# Reading an antibody interface on an NlpE N-terminal domain protein

The target is an NlpE N-terminal domain-containing protein from Moheibacter, possibly a single domain of it. The site spans a helical stretch, several strands and neighbouring loops, and the binder is an antibody Fv.

Target sequence: MKILYFMLLLSSISFAQKQISLEEIPQNFDKKVTICDKIYGSYIIKSNGMTLLNVGKSYPDNPLTLAIFEKDLKNFSYIPADFLPEKSFCVTGKLILYKDKPEIILKSEKDIQIIENSQK

Starting design: VH: EVQLVQSGAEVKKPGSSVKVSCKASGYDITEYLMHWVRQAPGQSLEWIGYIDPEIGFTDYNQKFKNRATLTVDNPTNTAYMELSSLRSEDTAFYYCVNYQGSSDYWGQGTLVTVSS VL: DIQLTQSPSTLSASVGDRVTITCRASESIKGSVFDLLTWFQQKPGKAPKLLMYATSNLASGVPSRFSGSGSGTEFTLTISSLQPDDFATYYCQQGKSSSGSFGQGTKVEVK

Structure prediction before any mutation:
Amino acid sequence: MKILYFMLLLSSISFAQKQISLEEIPQNFDKKVTICDKIYGSYIIKSNGMTLLNVGKSYPDNPLTLAIFEKDLKNFSYIPADFLPEKSFCVTGKLILYKDKPEIILKSEKDIQIIENSQK
Amino acid sequence: EVQLVQSGAEVKKPGSSVKVSCKASGYDITEYLMHWVRQAPGQSLEWIGYIDPEIGFTDYNQKFKNRATLTVDNPTNTAYMELSSLRSEDTAFYYCVNYQGSSDYWGQGTLVTVSS
Amino acid sequence: DIQLTQSPSTLSASVGDRVTITCRASESIKGSVFDLLTWFQQKPGKAPKLLMYATSNLASGVPSRFSGSGSGTEFTLTISSLQPDDFATYYCQQGKSSSGSFGQGTKVEVK
């Protein structure tokens, strides 16, 4: 029990991941972050099959986009564009500027955690 | 302590390629993006692109998209920038850059001279 | 492509002076949420150094005499009381377009 408690305390000291709000995005580009919010909509780019998920607000005012390349959809047990809209979630990933938009690229469903009943 | 050490100066002929290395110490390169920037002598800066070493994603300035290739070798904590079809206008100092939130770390620069 | 024009190109100043450098964008760099305008400082023979990011936020270790403001197409960097360490060339950079373009630079030199 004491060893397990010590291991849990060490796990709370993370140098690689910082939880931020959407307002803190400009201070946190280029590094791995955790962001918790709500997905308001989705879009699939016809030319390349990329899935885009709008965080915080609906398109075009969303401060963050989650992006999934078509080749990585196999790493999800659900269809992200159909399942994730209206979900509350936490995402962990590299915060980048891509095509003039703040984005996090998801490689698998391990990068995103759905928060059940978080709206209470 | 974060440090970025680049490969030495190079003299190249037009039409050839150059590959500049950037070895990081003091941090794991997979934790951050690596940017590449150049500066012709006495001129302003130009952003070339970045790579996410963790997932292999790259984004390039449109000007360089067809000639620049950014890669990494994660086991050696090293990033690379290759520029092909060199022209005299490519004569510049080339820098690797690591931004860590409000802090920045730059390599010492690599002078690439393109002359016939 | 978004062009950044800095003014002045060269500025002669004395220690203690208030210095203002302007960066003007050829089109608005107002993002959906953020104006991504960055300032760098560079001394001769050295790599640039991050000075300010997202228009008005100081980089780590940058003295509070530096401040930034602006939106849309016009941004300023201000040094409230110039110090000997501040004689350098200053560059702005925009994060809106895929070119990530820089201004042509402003050299601040001893009067």

On the target, the helical stretch includes P26 and Q27, the strands carry D30 to K32, K94 and I96 to Y98, and the loops supply F29, F69 and D100. Numbering is sequential along each chain and follows no antibody scheme.

Nothing here is measured: a model generates the structures, and scoring their interfaces predicts each effect on binding. Each mutant is compared with the reference, the best design up to that point, which is initially the starting design.

## 1. Heavy-chain E31Y

What happens when this CDR-H1 glutamate becomes tyrosine?

Computed binding goes down. The glutamate only grazes the target's D30, K31, K32 and K94, whereas the tyrosine rests against K32 and forms a backbone-to-backbone hydrogen bond with it. These added contacts do not explain the decline, and the change is dropped.

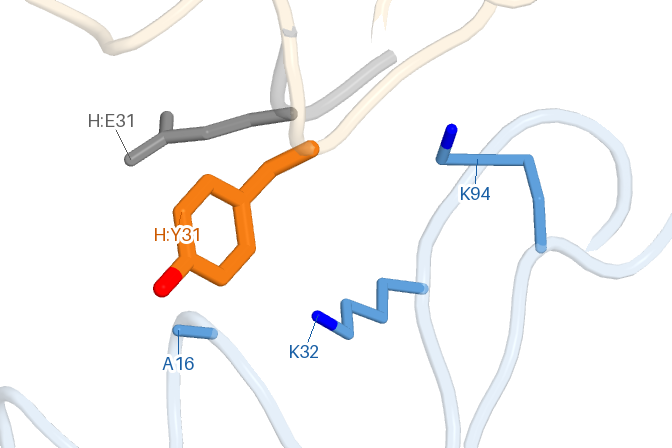
Heavy-chain E31Y with target A16, K32 and K94, the old side chain in gray, the new one in orange and target residues in blue. The close-ups each come from a single predicted structure, whose polar contacts are dashed; the text counts only contacts that most of the models share.

## 2. Heavy-chain F57L

How does leucine fare in place of this CDR-H2 phenylalanine?

The change is predicted to be severely damaging. The phenylalanine lies against a hydrophobic patch formed by the target's F69, I96, Y98 and I105. With leucine, the model cannot place the binder reliably, so new contacts are unknown. A broad, flat ring probably covers this patch better than a smaller, branched side chain. Phenylalanine stays.

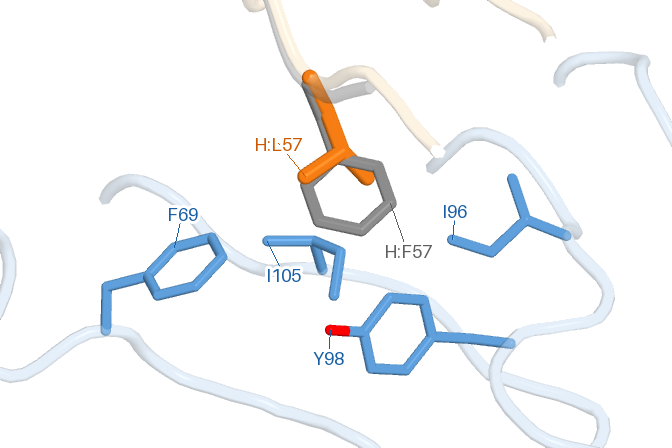
Heavy-chain F57L with target F69, I96, Y98 and I105.

## 3. Heavy-chain D59I

What follows from swapping this CDR-H2 aspartate for isoleucine?

The mutant scores far below the reference. The aspartate sits against the target's Y98, while the isoleucine version yields no trustworthy arrangement of the complex. The position may prefer a compact, polar or charged group, although the original contact does not explain so large a loss. The change is discarded.

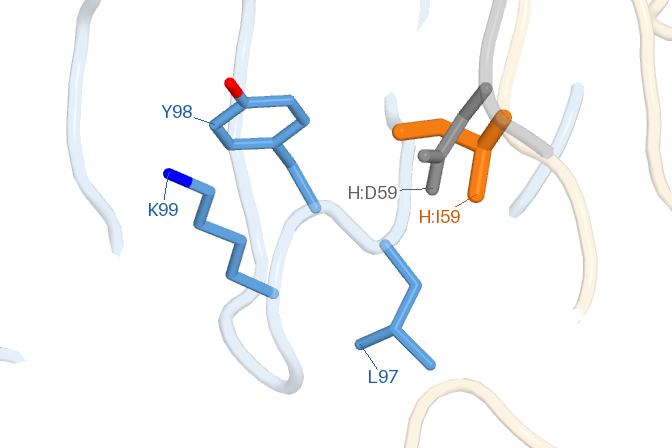
Heavy-chain D59I with target L97, Y98 and K99.

## 4. Heavy-chain S102T

What does an extra methyl group do at this CDR-H3 position?

The change is predicted to be advantageous. The serine has no consistent contact with the target, but threonine reaches the target's Q27 in the helical stretch. The methyl plausibly fills a small gap while the hydroxyl is retained. This mutant becomes the reference.

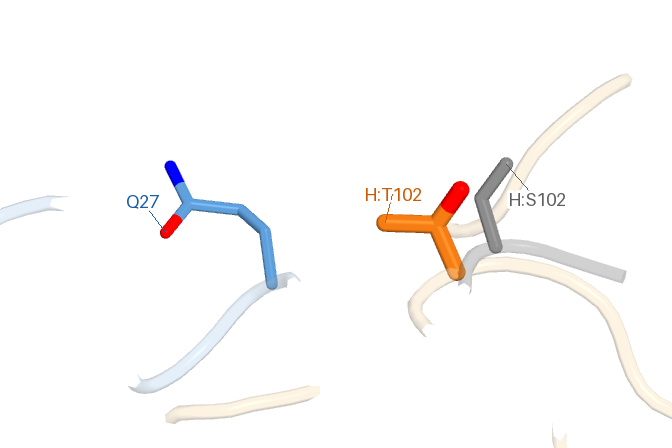
Heavy-chain S102T with target Q27.

## 5. Light-chain K96P

What is the effect of proline in place of this CDR-L3 lysine?

Computed binding goes up. The lysine lies against the target's D100 and forms a salt bridge with it, whereas the proline meets the target's F29. Light-chain Q94 now hydrogen-bonds to D100, and light-chain L36 gains contact with the target's P26.

Proline's nonpolar ring suits an aromatic neighbour, and its restricted backbone may settle the loop. A salt bridge can apparently be worth giving up when its partner finds another polar contact. The new reference carries heavy-chain S102T + light-chain K96P.

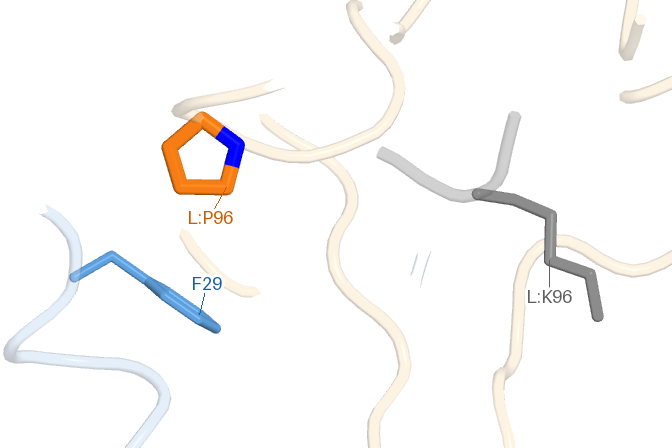
Light-chain K96P with target F29, the old binder superimposed on the new pose.

## 6. Heavy-chain F57V

How does valine compare with phenylalanine here in CDR-H2?

The predicted effect is negative. Of the target's F69, I96, Y98 and I105, valine keeps only I105. Heavy-chain Y50 also loses its hydrogen bond to the backbone of target L97, and heavy-chain I55 loses contact with I105.

Both aliphatic replacements suggest that the ring matters, perhaps also by supporting its neighbours. Size alone cannot be the explanation, since the larger leucine fares worse than valine. Phenylalanine is retained.

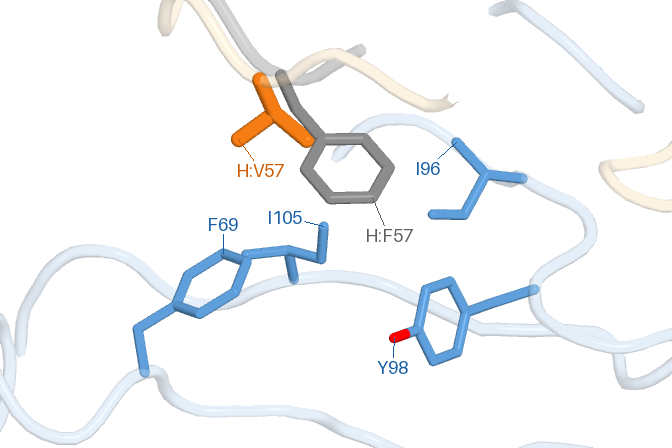
Heavy-chain F57V with target F69, I96, Y98 and I105.

## 7. Heavy-chain Y99H

What happens when histidine replaces this CDR-H3 tyrosine?

The change is predicted to be tolerated, with no clear gain. In the current reference the tyrosine only brushes the target's D30, and histidine is similarly loose against F29 and D30. Light-chain L36 loses contact with target L97 at no evident cost. The reference is unchanged.

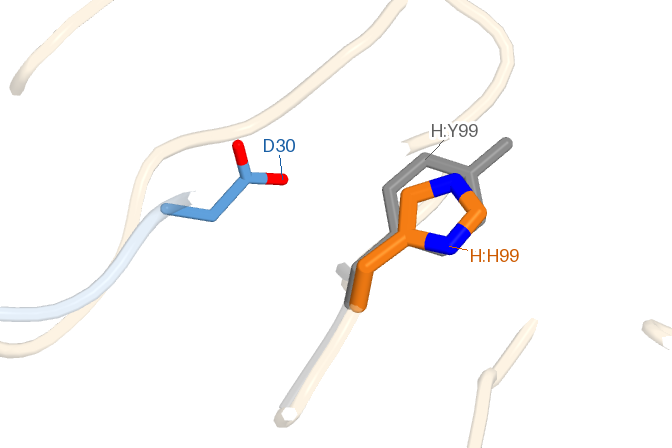
Heavy-chain Y99H with target D30.

## 8. Heavy-chain D52S

What comes of exchanging this CDR-H2 aspartate for serine?

The change is predicted to be harmful. The aspartate presses against the target's K94 in a salt bridge, while the short, neutral serine hardly reaches it.

The surroundings shift too. The backbone hydrogen bond to K94 passes from heavy-chain T30 to E31, and heavy-chain E54 and I55 close in on that lysine. Meanwhile, heavy-chain L33 loses its backbone hydrogen bond with target D30, and I55 leaves target K107. The new contacts apparently cannot make up for the lost charge pair and the other losses, so aspartate stays.

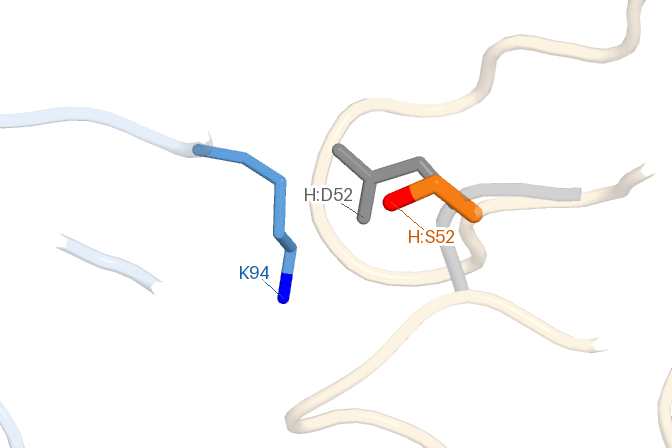
Heavy-chain D52S with target K94.

## 9. Heavy-chain D59M

How does a flexible methionine do in place of this CDR-H2 aspartate?

Computed binding goes down, though less steeply than with isoleucine. Both aspartate and methionine lie against the target's Y98, so the contacts leave the difference unexplained. With both hydrophobic replacements faring poorly, aspartate's polarity or charge may be what counts. The change is not kept.

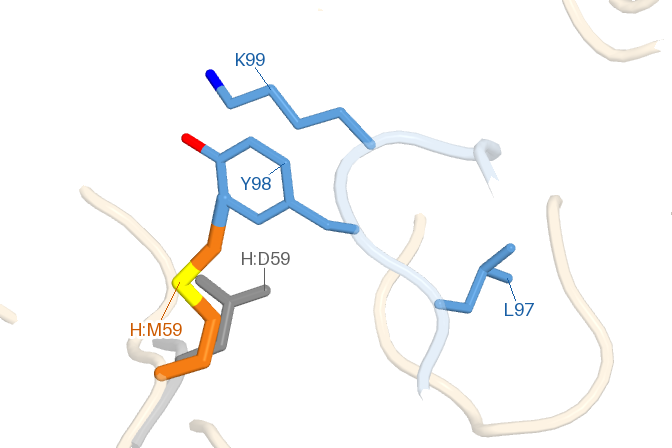
Heavy-chain D59M with target L97, Y98 and K99.

## 10. Light-chain G95S

What does giving this CDR-L3 glycine a small side chain do?

The mutant scores level with the reference. Glycine and serine both just skim the target's L97. There seems to be room for serine, but its hydroxyl finds no partner on the target. Glycine remains.

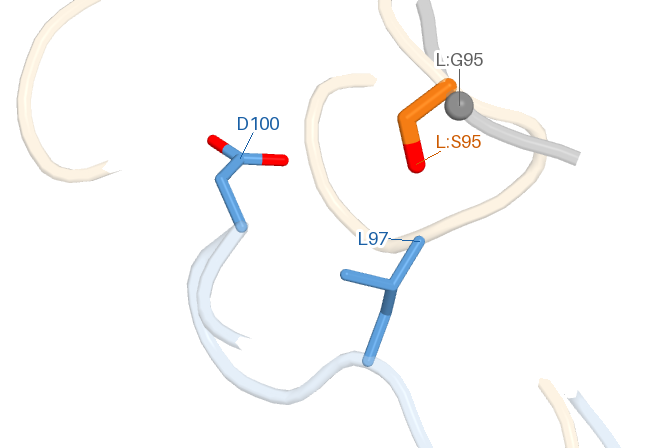
Light-chain G95S with target L97 and D100.

## 11. Light-chain S32V

What is the effect of a nonpolar valine at this CDR-L1 position?

The change is predicted to be harmless, without being helpful. Serine makes glancing contact with the target's K101, and valine does so with D100 and K101. Light-chain I29 also comes to rest against D100. Nonpolar contact with these charged residues probably offers little, and the reference stands.

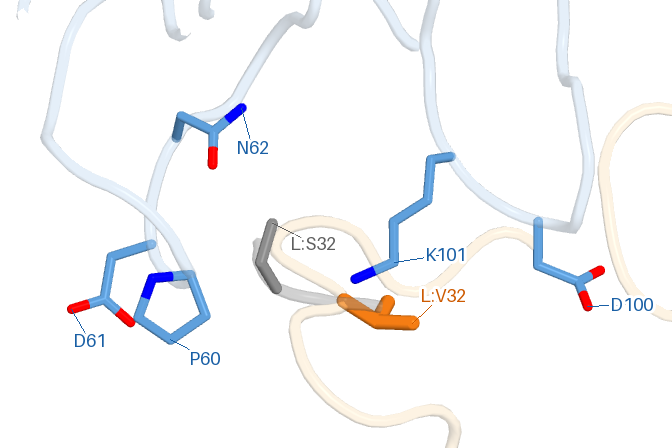
Light-chain S32V with target P60, D61, N62, D100 and K101.

## 12. Heavy-chain E31W

How does tryptophan fare in place of this CDR-H1 glutamate?

Computed binding is essentially unchanged. Like glutamate, tryptophan stays at the fringe of the target's D30, K31, K32 and K94. Neither bulk nor lost charge therefore readily explains the tyrosine result, although that mutant is built on an earlier reference. Glutamate is kept.

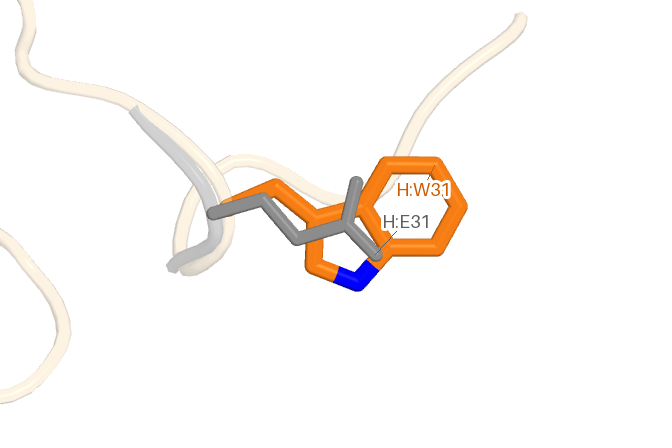
Heavy-chain E31W, with no target residue near enough to be drawn.

## 13. Light-chain S32T

What happens when this CDR-L1 serine becomes threonine?

The predicted effect is neutral. Where serine only grazes the target's K101, threonine fits against D100 and P102. As with valine, extra contact in this area brings no clear benefit, so the change is not carried forward.

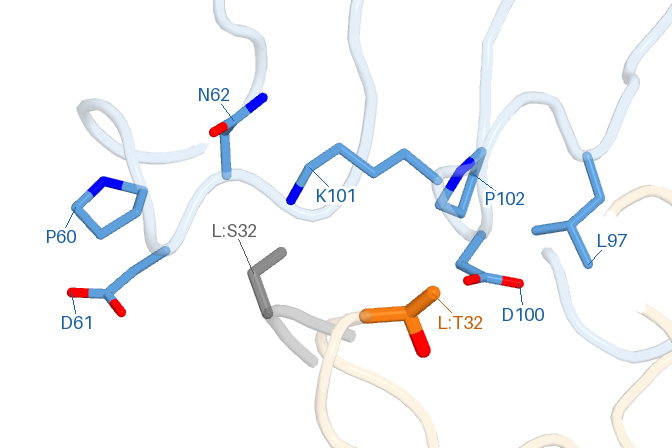
Light-chain S32T with target P60, D61, N62, L97, D100, K101 and P102.

## 14. Heavy-chain Y99L

What follows when leucine replaces this CDR-H3 tyrosine?

The mutant scores about the same as the reference. Tyrosine's faint contact with the target's D30 gives way to equally faint contacts with F29 and D30. Together with histidine, this suggests that the position depends little on a particular side chain. Tyrosine stays.

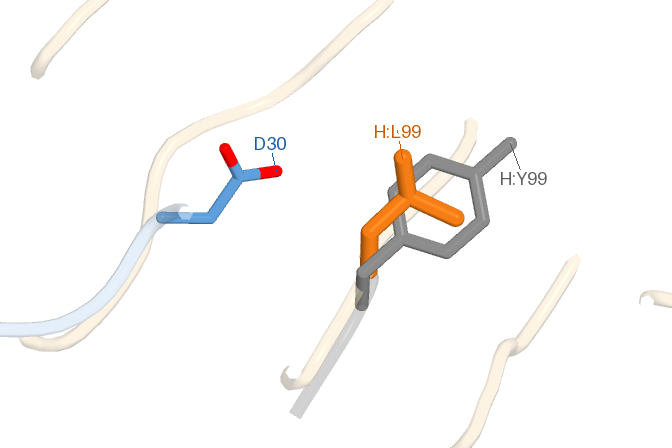
Heavy-chain Y99L with target D30.

## The final design and what the target wants

The best design is heavy-chain S102T + light-chain K96P. Its computed binding is far above that of the starting design, and its interface is modelled with confidence.

Final design: VH: EVQLVQSGAEVKKPGSSVKVSCKASGYDITEYLMHWVRQAPGQSLEWIGYIDPEIGFTDYNQKFKNRATLTVDNPTNTAYMELSSLRSEDTAFYYCVNYQGTSDYWGQGTLVTVSS VL: DIQLTQSPSTLSASVGDRVTITCRASESIKGSVFDLLTWFQQKPGKAPKLLMYATSNLASGVPSRFSGSGSGTEFTLTISSLQPDDFATYYCQQGPSSSGSFGQGTKVEVK

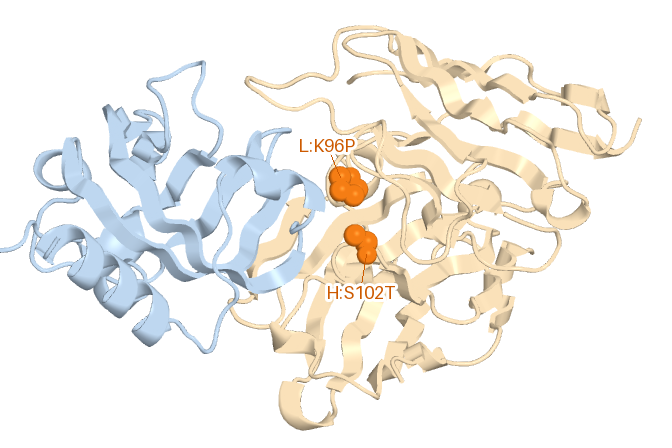
The whole final complex, with the target in pale blue, the binder in pale orange and side chains that differ from the start as orange spheres.

On the heavy chain, the predictions favor an aromatic F57 over the target's F69, I96, Y98 and I105, an acidic D52 paired with target K94, and aspartate at position 59 beside target Y98. They also favor threonine at 102, although its contact with target Q27 is not evident in the final model, leaving that explanation tentative.

On the light chain, they favor proline at 96 against target F29. In the final model, light-chain Q94 and S99 hydrogen-bond to target D100, S97 to D30, and S98 to the backbone of L97.

Other modelled supports are untested by mutation. Heavy-chain L33 and H35 engage target D30, and heavy-chain E54 pairs with target K32 and K94. Light-chain F34, L36 and Y53 cover the surface around target P26.

Heavy-chain 99 and light-chain 32 and 95 accept the substitutions tried without predicted gain. The predictions argue against tyrosine at heavy-chain 31 and, in CDR-H2, against trading the ring at 57 for a smaller aliphatic group, removing the charge at 52, or making 59 hydrophobic.